# Reshaping a minibinder for ribosomal protein uL11

The starting design is a helical minibinder of 94 residues that lays its first and third helices against uL11, a protein of the large ribosomal subunit from Borreliella afzelii. All structures and outcomes here come from computation, and none has been measured.

Target sequence: MAKKKAISWIKLQVPAAQAAPGAKIGQALGPHGVSGPQFVKEFNERTAKMEPGIVVPVIITVYSDKSFSFIVKTPPASILIKKAIGIESGSKKSNTDKVGTISKEKLMEIVRIKMPDLNAKSESAAFKIISGSARSMGVEVEK

Starting design: NEEVKRRINELEQEFYQMIHDYEEAGIEDKKENMRVIRRIRRKLKKMVKELQKMLAKMEDPEVEYMLYDAIGEMAIKRGELAIKDEELEAALHQ

Folding the sequences together gives this model.
């Protein structure tokens, strides 16, 4: 029985169900010995039921036996928060000035979306976690 | 922006390695676990601060997305560990 150890991680942003072999994926995966075509096939299969083209974060774990695994995460909390308060992504200096305020109700909606990615046993605990993320991006949470 | 992307990747590698090692250790002693958690949370705080400094100066939307993603992920893990620390502390008082 072979024990495999994680030796590196690769973070990618990939459109759901629409990944294609190409320079970006090949250049990211090639140095680690990971097959781009194999990843694309498995990723598209796993994301087939998602909204096509939605960009999601993927964390690829490379193991010592040259195998890989990956997880597909929900969209970043920061993106969900910006959408909820109506601020377009890419706005200049969004984190240095007060970018906005999010209501507890809207933040709880984001908590429910992010629950699958969180290691929290209650919505109250998850709310604390996501509140911290909001503050990290310069968004105040209403009292 | 190649230097910023490289630094983000370095911090993400450190982040994943640190969390992987913690989870693999399977620390059973509650006081030791809490000490390790608090050390990790301090490192994550420093890493998030570094990423936030990069974000303040960033105008490239692709790199901005990377920064928001990294900051959010590390902040979320830092919060998860804080809750675990609270749970371990509560268990010691039973």
């Amino acid at each position: 029985m072979a024990k495999k150890k994680a030796i590196s991680w690769i973070k990618l942003q990939v459109p759901a169900a629409q990944a294609a072999p190409g320079a970006k994926i090949g250049q990211a995966l090639g140095p680690h010995g990971v097959s781009g075509p194999q990843f694309v096939k498995e990723f598209n299969e796993r994301t087939a039921k998602m909204e096509p083209g939605i960009v999601v974060p993927v964390i690829i774990t490379v193991y010592s036996d040259k195998s890989f695994s990956f997880i597909v995460k929900t969209p970043p909390a920061s993106i969900l928060i910006k959408k909820a308060i109506g601020i377009e992504s890419g706005s200049k200096k969004s984190n240095t000035d007060k970018v906005g305020t999010i209501s507890k109700e809207k933040l709880m909606e984001i908590v429910r979306i992010k629950m699958p990615d969180l290691n929290a046993k209650s919505e109250s605990a998850a709310f604390k976690i996501i509140s911290g993320s909001a503050r990290s991006m310069g968004v105040e949470v209403e009292k | 922006n190649e230097e910023v992307k490289r630094r983000i990747n370095e911090l993400e590698q450190e982040f994943y390695q640190m969390i992987h090692d913690y989870e693999e250790a399977g620390i059973e002693d509650k006081k030791e676990n809490m000490r390790v958690i608090r050390r990790i949370r301090r490192k994550l705080k420093k890493m998030v601060k570094e990423l936030q400094k990069m974000l303040a100066k960033m105008e490239d939307p692709e790199v901005e997305y990377m920064l928001y993603d990294a900051i959010g992920e590390m902040a979320i893990k830092r919060g998860e560990l804080a809750i675990k620390d609270e749970e371990l502390e509560a268990a010691l008082h039973q």

On helix 1, binder Gln13, Tyr16, Gln17 and His20 gather around target Trp9. Binder Glu12, Asp69 and Glu73 form salt bridges with target Lys11. Farther along helix 3, binder Ile76 rests on a hydrophobic patch made of target Leu118, Ile129 and Ile130.

Each trial makes one or more swaps in the baseline, the best design so far.

## 1. What does A56T do?

Prediction: The swap is tolerated, with no real change, and the baseline stays.

Binder Ala56, on helix 2, only grazes target Asn95, and threonine finds no lasting contact. Little seems to be at stake here.

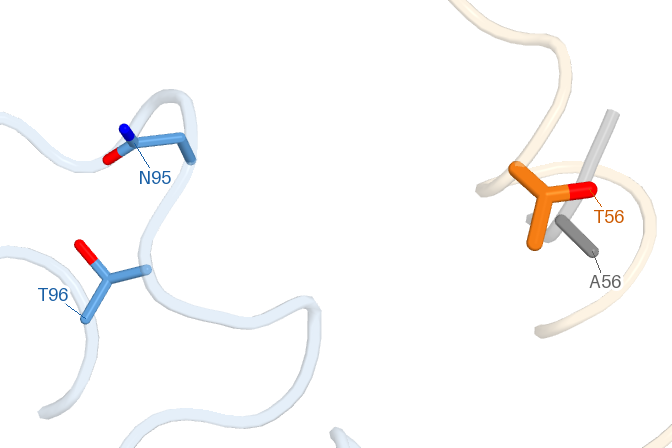
A56T near target Asn95 and Thr96, with the old side chain gray, the new one orange and target residues blue. Throughout, dashed lines are the polar contacts of just the one model drawn; some don't hold up in repeat predictions, and the text doesn't count them.

## 2. How does Y16R+E73K fare?

Prediction: The pair is damaging and is dropped.

In the baseline, binder Tyr16 lies against target Trp9, Lys11 and Ile59 and hydrogen-bonds to that lysine, while binder Glu73 pairs with target Lys11 and Lys73. The variant cannot be placed reliably. Adding positive charges beside these lysines probably causes repulsion, though neither swap can be blamed alone.

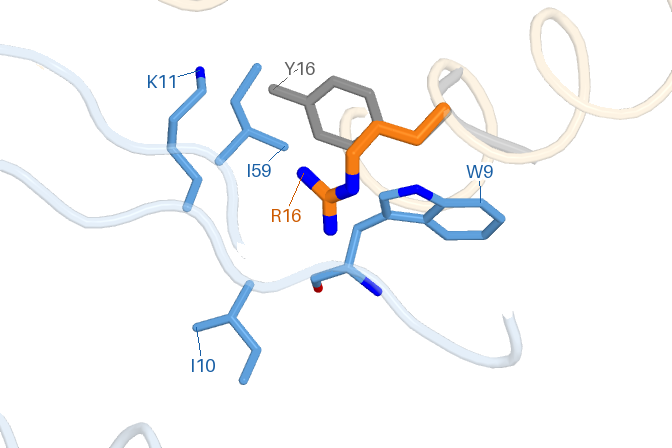
Y16R, laid onto the earlier design's pose, beside target Trp9, Lys11 and Ile59.

## 3. What comes of Q52R+E64K?

Prediction: Binding is expected to stay about the same, so the baseline stands.

Like the glutamine before it, binder Arg52 hydrogen-bonds to the backbone of target Ser136, although a backbone bond to target Asn95 disappears. Binder Glu64 only skims target Lys82, Ser89 and Gly90, and lysine has no regular partner there.

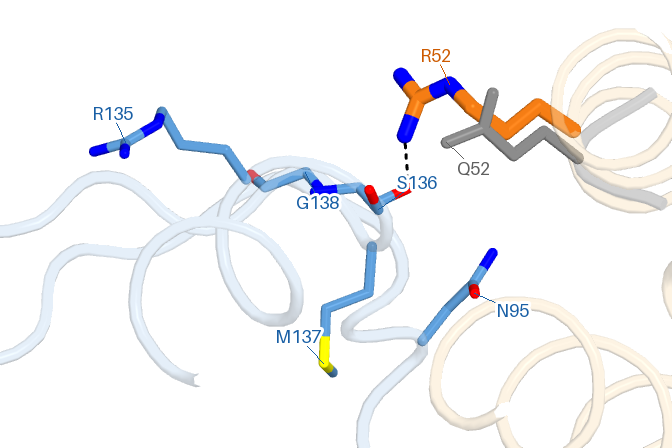
Q52R with target Asn95, Arg135 and Ser136.

## 4. What about Q17Y+L55N?

Prediction: Both swaps are tolerated, but bring no gain and are not kept.

Binder Tyr17 leans on target Trp9, as glutamine does. Binder Asn55 gives up leucine's contact with target Asn95, while binder Glu86 gains a salt bridge to target Lys128. These changes may offset each other or simply matter little.

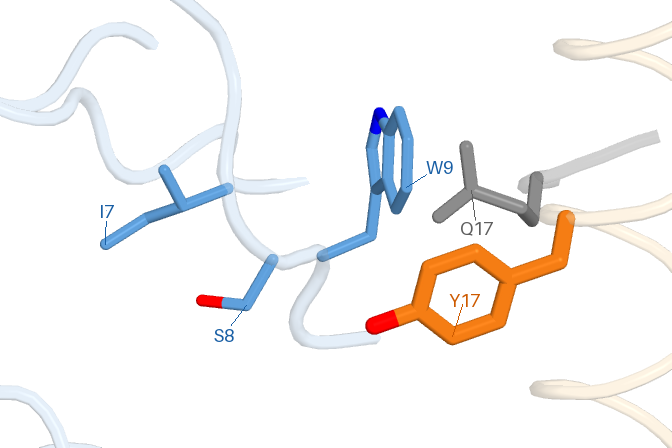
Q17Y beside target Ile7, Ser8 and Trp9.

## 5. What happens with E62I+E64S+E73Y+I76W?

Prediction: This variant is predicted to bind more weakly and is set aside.

No trustworthy pose emerges, so the old contacts are the only guide. Binder Glu62 and Glu64 hardly reach the target. Tyrosine cannot reproduce the salt bridges of binder Glu73, however, and tryptophan may be too bulky for the patch under binder Ile76. Either could contribute.

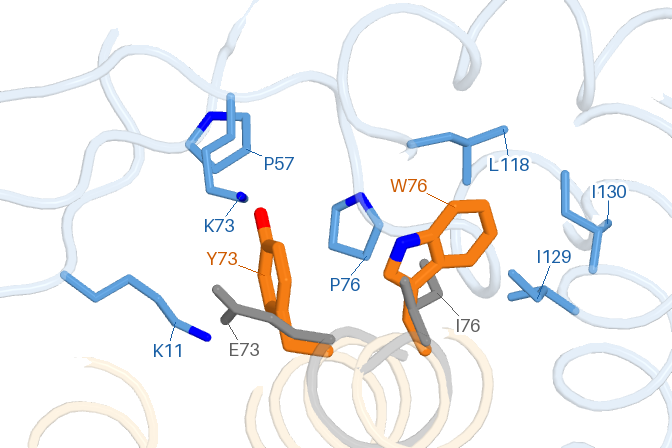
I76W and E73Y with target Lys11, Lys73, Leu118, Ile129 and Ile130.

## 6. What is the effect of H20Y?

Prediction: The swap is advantageous and enters the baseline.

Binder His20 contacts only target Trp9. Tyrosine keeps that contact, extends to target Lys5 and Ala6, and hydrogen-bonds to the latter's backbone. A longer aromatic side chain tipped with a hydroxyl seems to suit this site. Binder Glu24 also gains a salt bridge to target Lys3, while helix 3 trades some packing contacts.

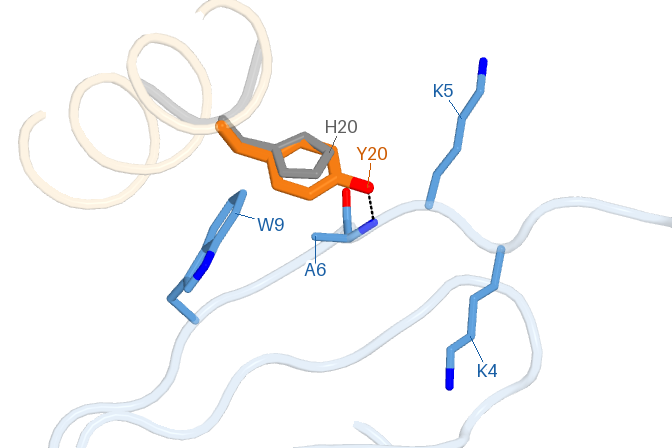
H20Y with target Lys5, Ala6 and Trp9.

## 7. How does A75V compare?

Prediction: With valine, the design is predicted to bind more tightly and becomes the baseline.

Binder Ala75 touches target Ser133, whereas valine reaches target Ser136 as well. Its extra methyl groups plausibly fill spare room against the target helix. Contacts also shift elsewhere, so the benefit may not be purely local.

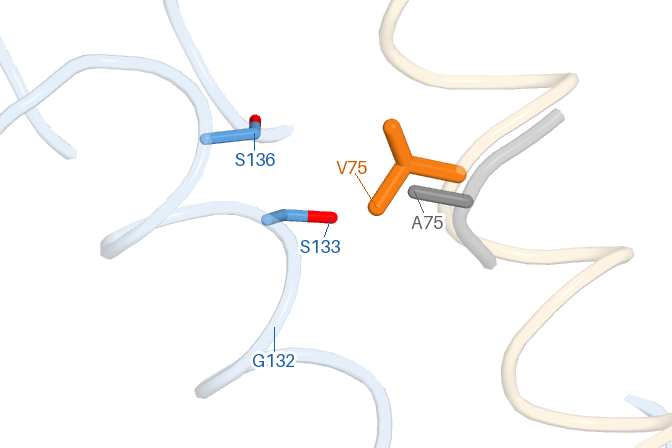
A75V beside target Gly132, Ser133 and Ser136.

## 8. What does Y68N+E80W do?

Prediction: Together the swaps are advantageous, and both carry forward.

Binder Tyr68 rests against target Ser78 and Lys82, while the smaller asparagine hydrogen-bonds to that serine. Binder Trp80 exchanges glutamate's hydrogen bond to the backbone of target Asn119 for broader nonpolar contact with target Leu118, Ala120, Ala125 and Ile129. Binder Asp69 also gains a salt bridge to target Lys73. This trial cannot divide the credit.

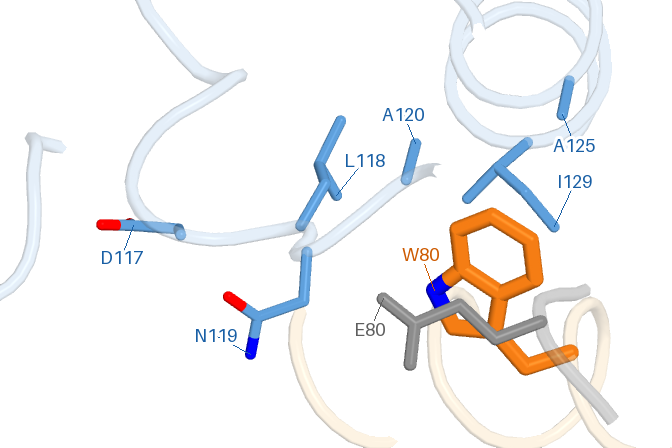
E80W with target Leu118, Asn119, Ala120, Ala125 and Ile129.

## 9. What comes of Q17N+E64R+N68S+I76V?

Prediction: The combination is severely damaging and is discarded.

Binder Glu64 forms a salt bridge with target Lys82 in this baseline, and arginine loses it. Binder Ser68 touches target Pro76 instead of bonding to target Ser78. The shorter binder Asn17 and Val76 keep their partners, but binder Gln52 and Val75 lose contacts with target Ser136. Several losses may add up.

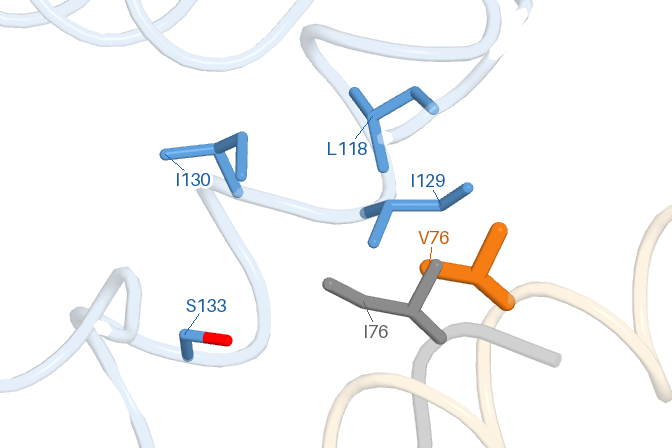
I76V with target Leu118, Ile129 and Ile130.

## 10. How does D69E fare?

Prediction: The variant is predicted to bind far more weakly, so aspartate stays.

Binder Asp69 sits against target Pro57 and Pro76 and forms salt bridges with target Lys11 and Lys73. Glutamate keeps the others but loses target Lys73. Since the charge is unchanged, the extra methylene probably puts the carboxylate out of position.

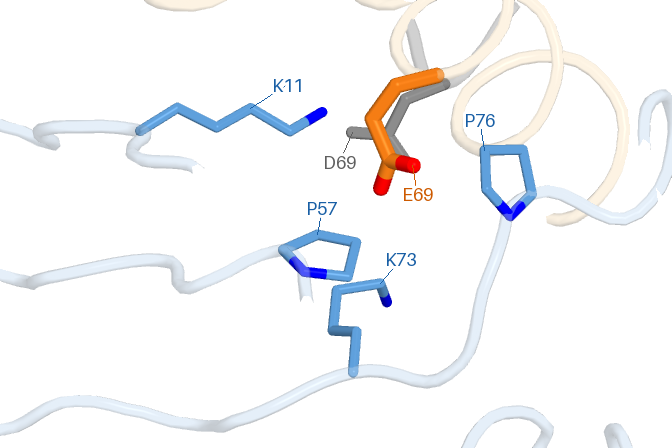
D69E among target Lys11, Pro57, Lys73 and Pro76.

## 11. What about R35K+G72D?

Prediction: The pair is tolerated without improving on the baseline, and is not adopted.

Binder position 35 has no lasting target contact either way. Binder Gly72 has none either, but aspartate meets target Pro76 and Ala77, hydrogen-bonds to the latter's backbone and forms a salt bridge with target Lys114. These added contacts do not explain the flat outcome.

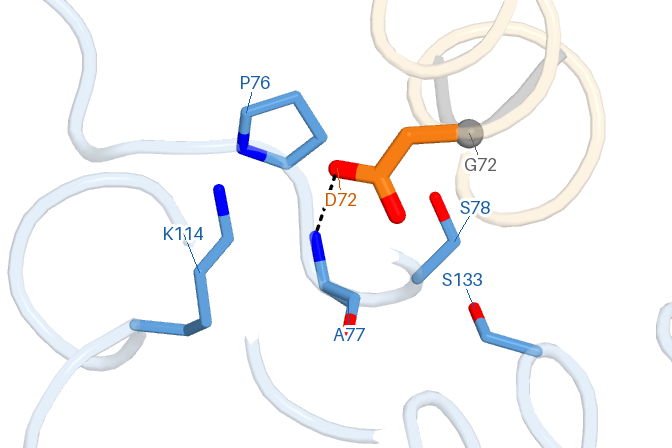
G72D with target Pro76, Ala77 and Lys114.

## 12. What happens with Y20E?

Prediction: Glutamate is highly damaging here, and the baseline keeps tyrosine.

Binder Glu20 loses both the ring's packing with target Ala6 and Trp9 and the backbone hydrogen bond. The bridge from binder Asp69 to target Lys73 also goes. Despite the nearby target lysines, an acid appears to be a poor substitute.

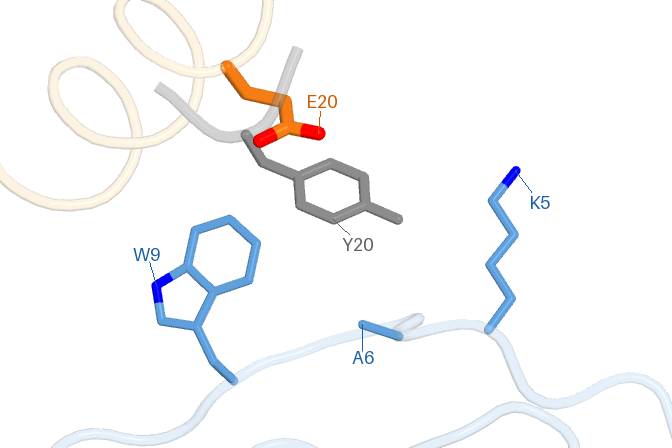
Y20E near target Lys5, Ala6 and Trp9.

## 13. What is the effect of W80E?

Prediction: Returning to glutamate is tolerated, with little change, and tryptophan remains in the baseline.

Binder Glu80 recovers its bond to the backbone of target Asn119. Binder Ile76 and Ile83 regain contact with target Ile130 and Ala125 respectively, so the two arrangements look comparable. That hints that Y68N drives the gain in trial 8.

Binder Asp69 also loses its bridge to target Lys73 here, so that loss alone may not explain trial 10.

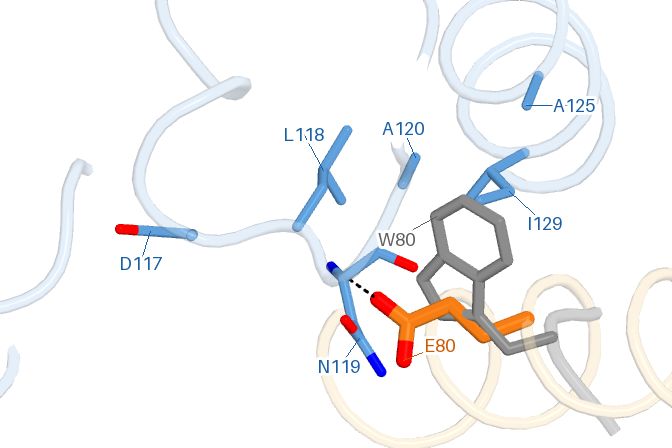
W80E with target Leu118, Asn119, Ala125 and Ile129.

## 14. How does Y20F compare?

Prediction: This design is predicted to bind much more weakly and is dropped.

Binder Phe20 still lies against target Ala6 and Trp9, and touches target Lys5 too. Without a hydroxyl, though, it cannot hydrogen-bond to the backbone of target Ala6. So large an effect from so small a change suggests that this bond supplies much of tyrosine's value.

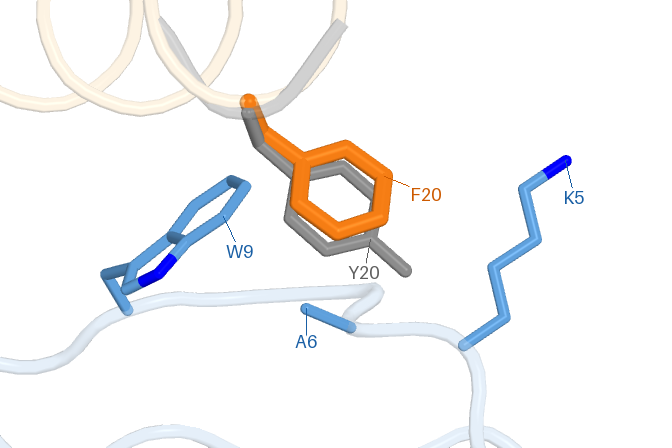
Y20F beside target Lys5, Ala6 and Trp9.

## 15. What does Y16D+Q17M+D69E+G79Y do?

Prediction: The set is strongly damaging, and the baseline holds.

The variant's placement is too uncertain to show new contacts. D69E is already costly alone, and Y16D removes a ring from target Trp9 and Ile59. Binder Met17 changes another neighbor of that tryptophan, while binder Tyr79 adds bulk where glycine brushes target Ile129. Their separate shares are unknown.

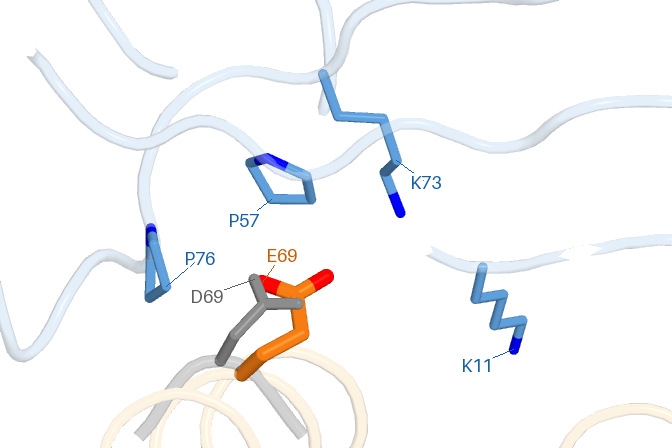
D69E with target Lys11, Pro57, Lys73 and Pro76.

## 16. What comes of Y20A?

Prediction: Alanine is very damaging and is not kept.

Binder Ala20 still touches target Trp9 but loses both packing and hydrogen bonding with target Ala6. New contacts elsewhere, including a salt bridge from binder Glu24 to target Lys5, apparently cannot compensate.

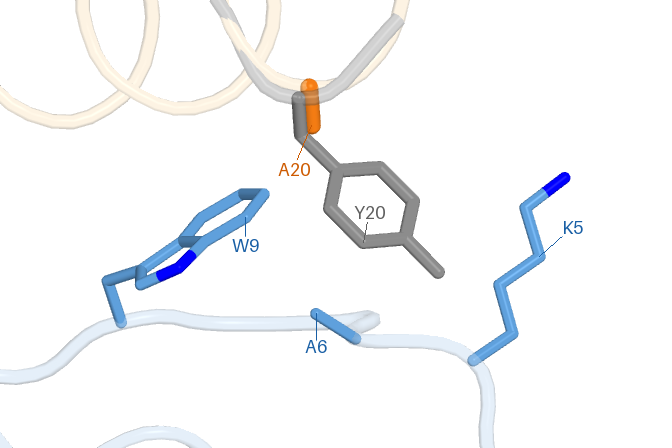
Y20A near target Lys5, Ala6 and Trp9.

## 17. How does K57E+N68L+G72D+W80E fare?

Prediction: The variant is predicted to bind more tightly, and all four swaps join the baseline.

Binder Leu68 trades the hydrogen bond to target Ser78 for hydrophobic contact with target Ile79. Binder Asp72 again engages target Pro76, Ala77 and Lys114, and binder Glu80 returns to the backbone of target Asn119. Binder position 57 has no persistent target contact before or after.

G72D and W80E bring no gain in earlier trials, which makes leucine a plausible contributor, but nothing separates it from K57E or a combined effect.

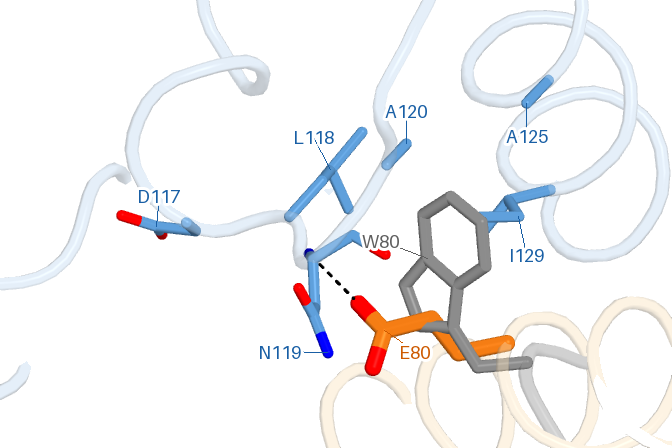
W80E beside target Leu118, Asn119, Ala125 and Ile129.

## The resulting design

The best design comes from trial 17 and carries H20Y+K57E+Y68L+G72D+A75V relative to the start. It is predicted to bind far more tightly than the starting design, with a confidently modelled interface.

Final sequence: NEEVKRRINELEQEFYQMIYDYEEAGIEDKKENMRVIRRIRRKLKKMVKELQKMLAEMEDPEVEYMLLDAIDEMVIKRGELAIKDEELEAALHQ

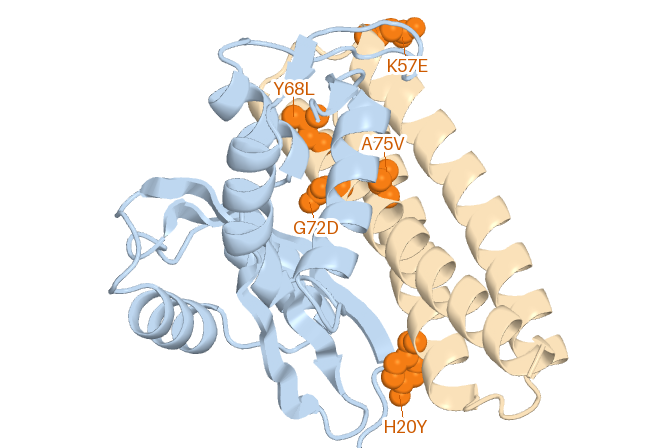
The whole final complex, with the target pale blue, the binder pale orange and side chains that differ from the start as orange spheres.

## What this target wants

On helix 1, the predictions favor aromatic packing around target Trp9 from binder Tyr16 and Tyr20. Position 20 offers the clearest lesson: tyrosine provides both a ring and a hydroxyl that reaches the backbone of target Ala6. Histidine does worse, and phenylalanine, alanine and glutamate do far worse.

Facing target Lys11 and Lys73, the favored designs keep acids: binder Glu12, Asp69 and Glu73. Length matters as well as charge, so avoid glutamate at binder position 69. Positive charges at binder positions 16 and 73 also look unfavorable, though they appear only together.

Along helix 3, the predictions favor moderate hydrophobic side chains, with binder Val75 against target Ser133 and Ser136 and binder Ile76 on the patch around target Ile129. Both larger and smaller replacements for binder Ile76 occur in damaging combinations. Binder Leu68 and Asp72 belong to the best combination without being shown to help individually, and binder position 80 accepts either glutamate or tryptophan.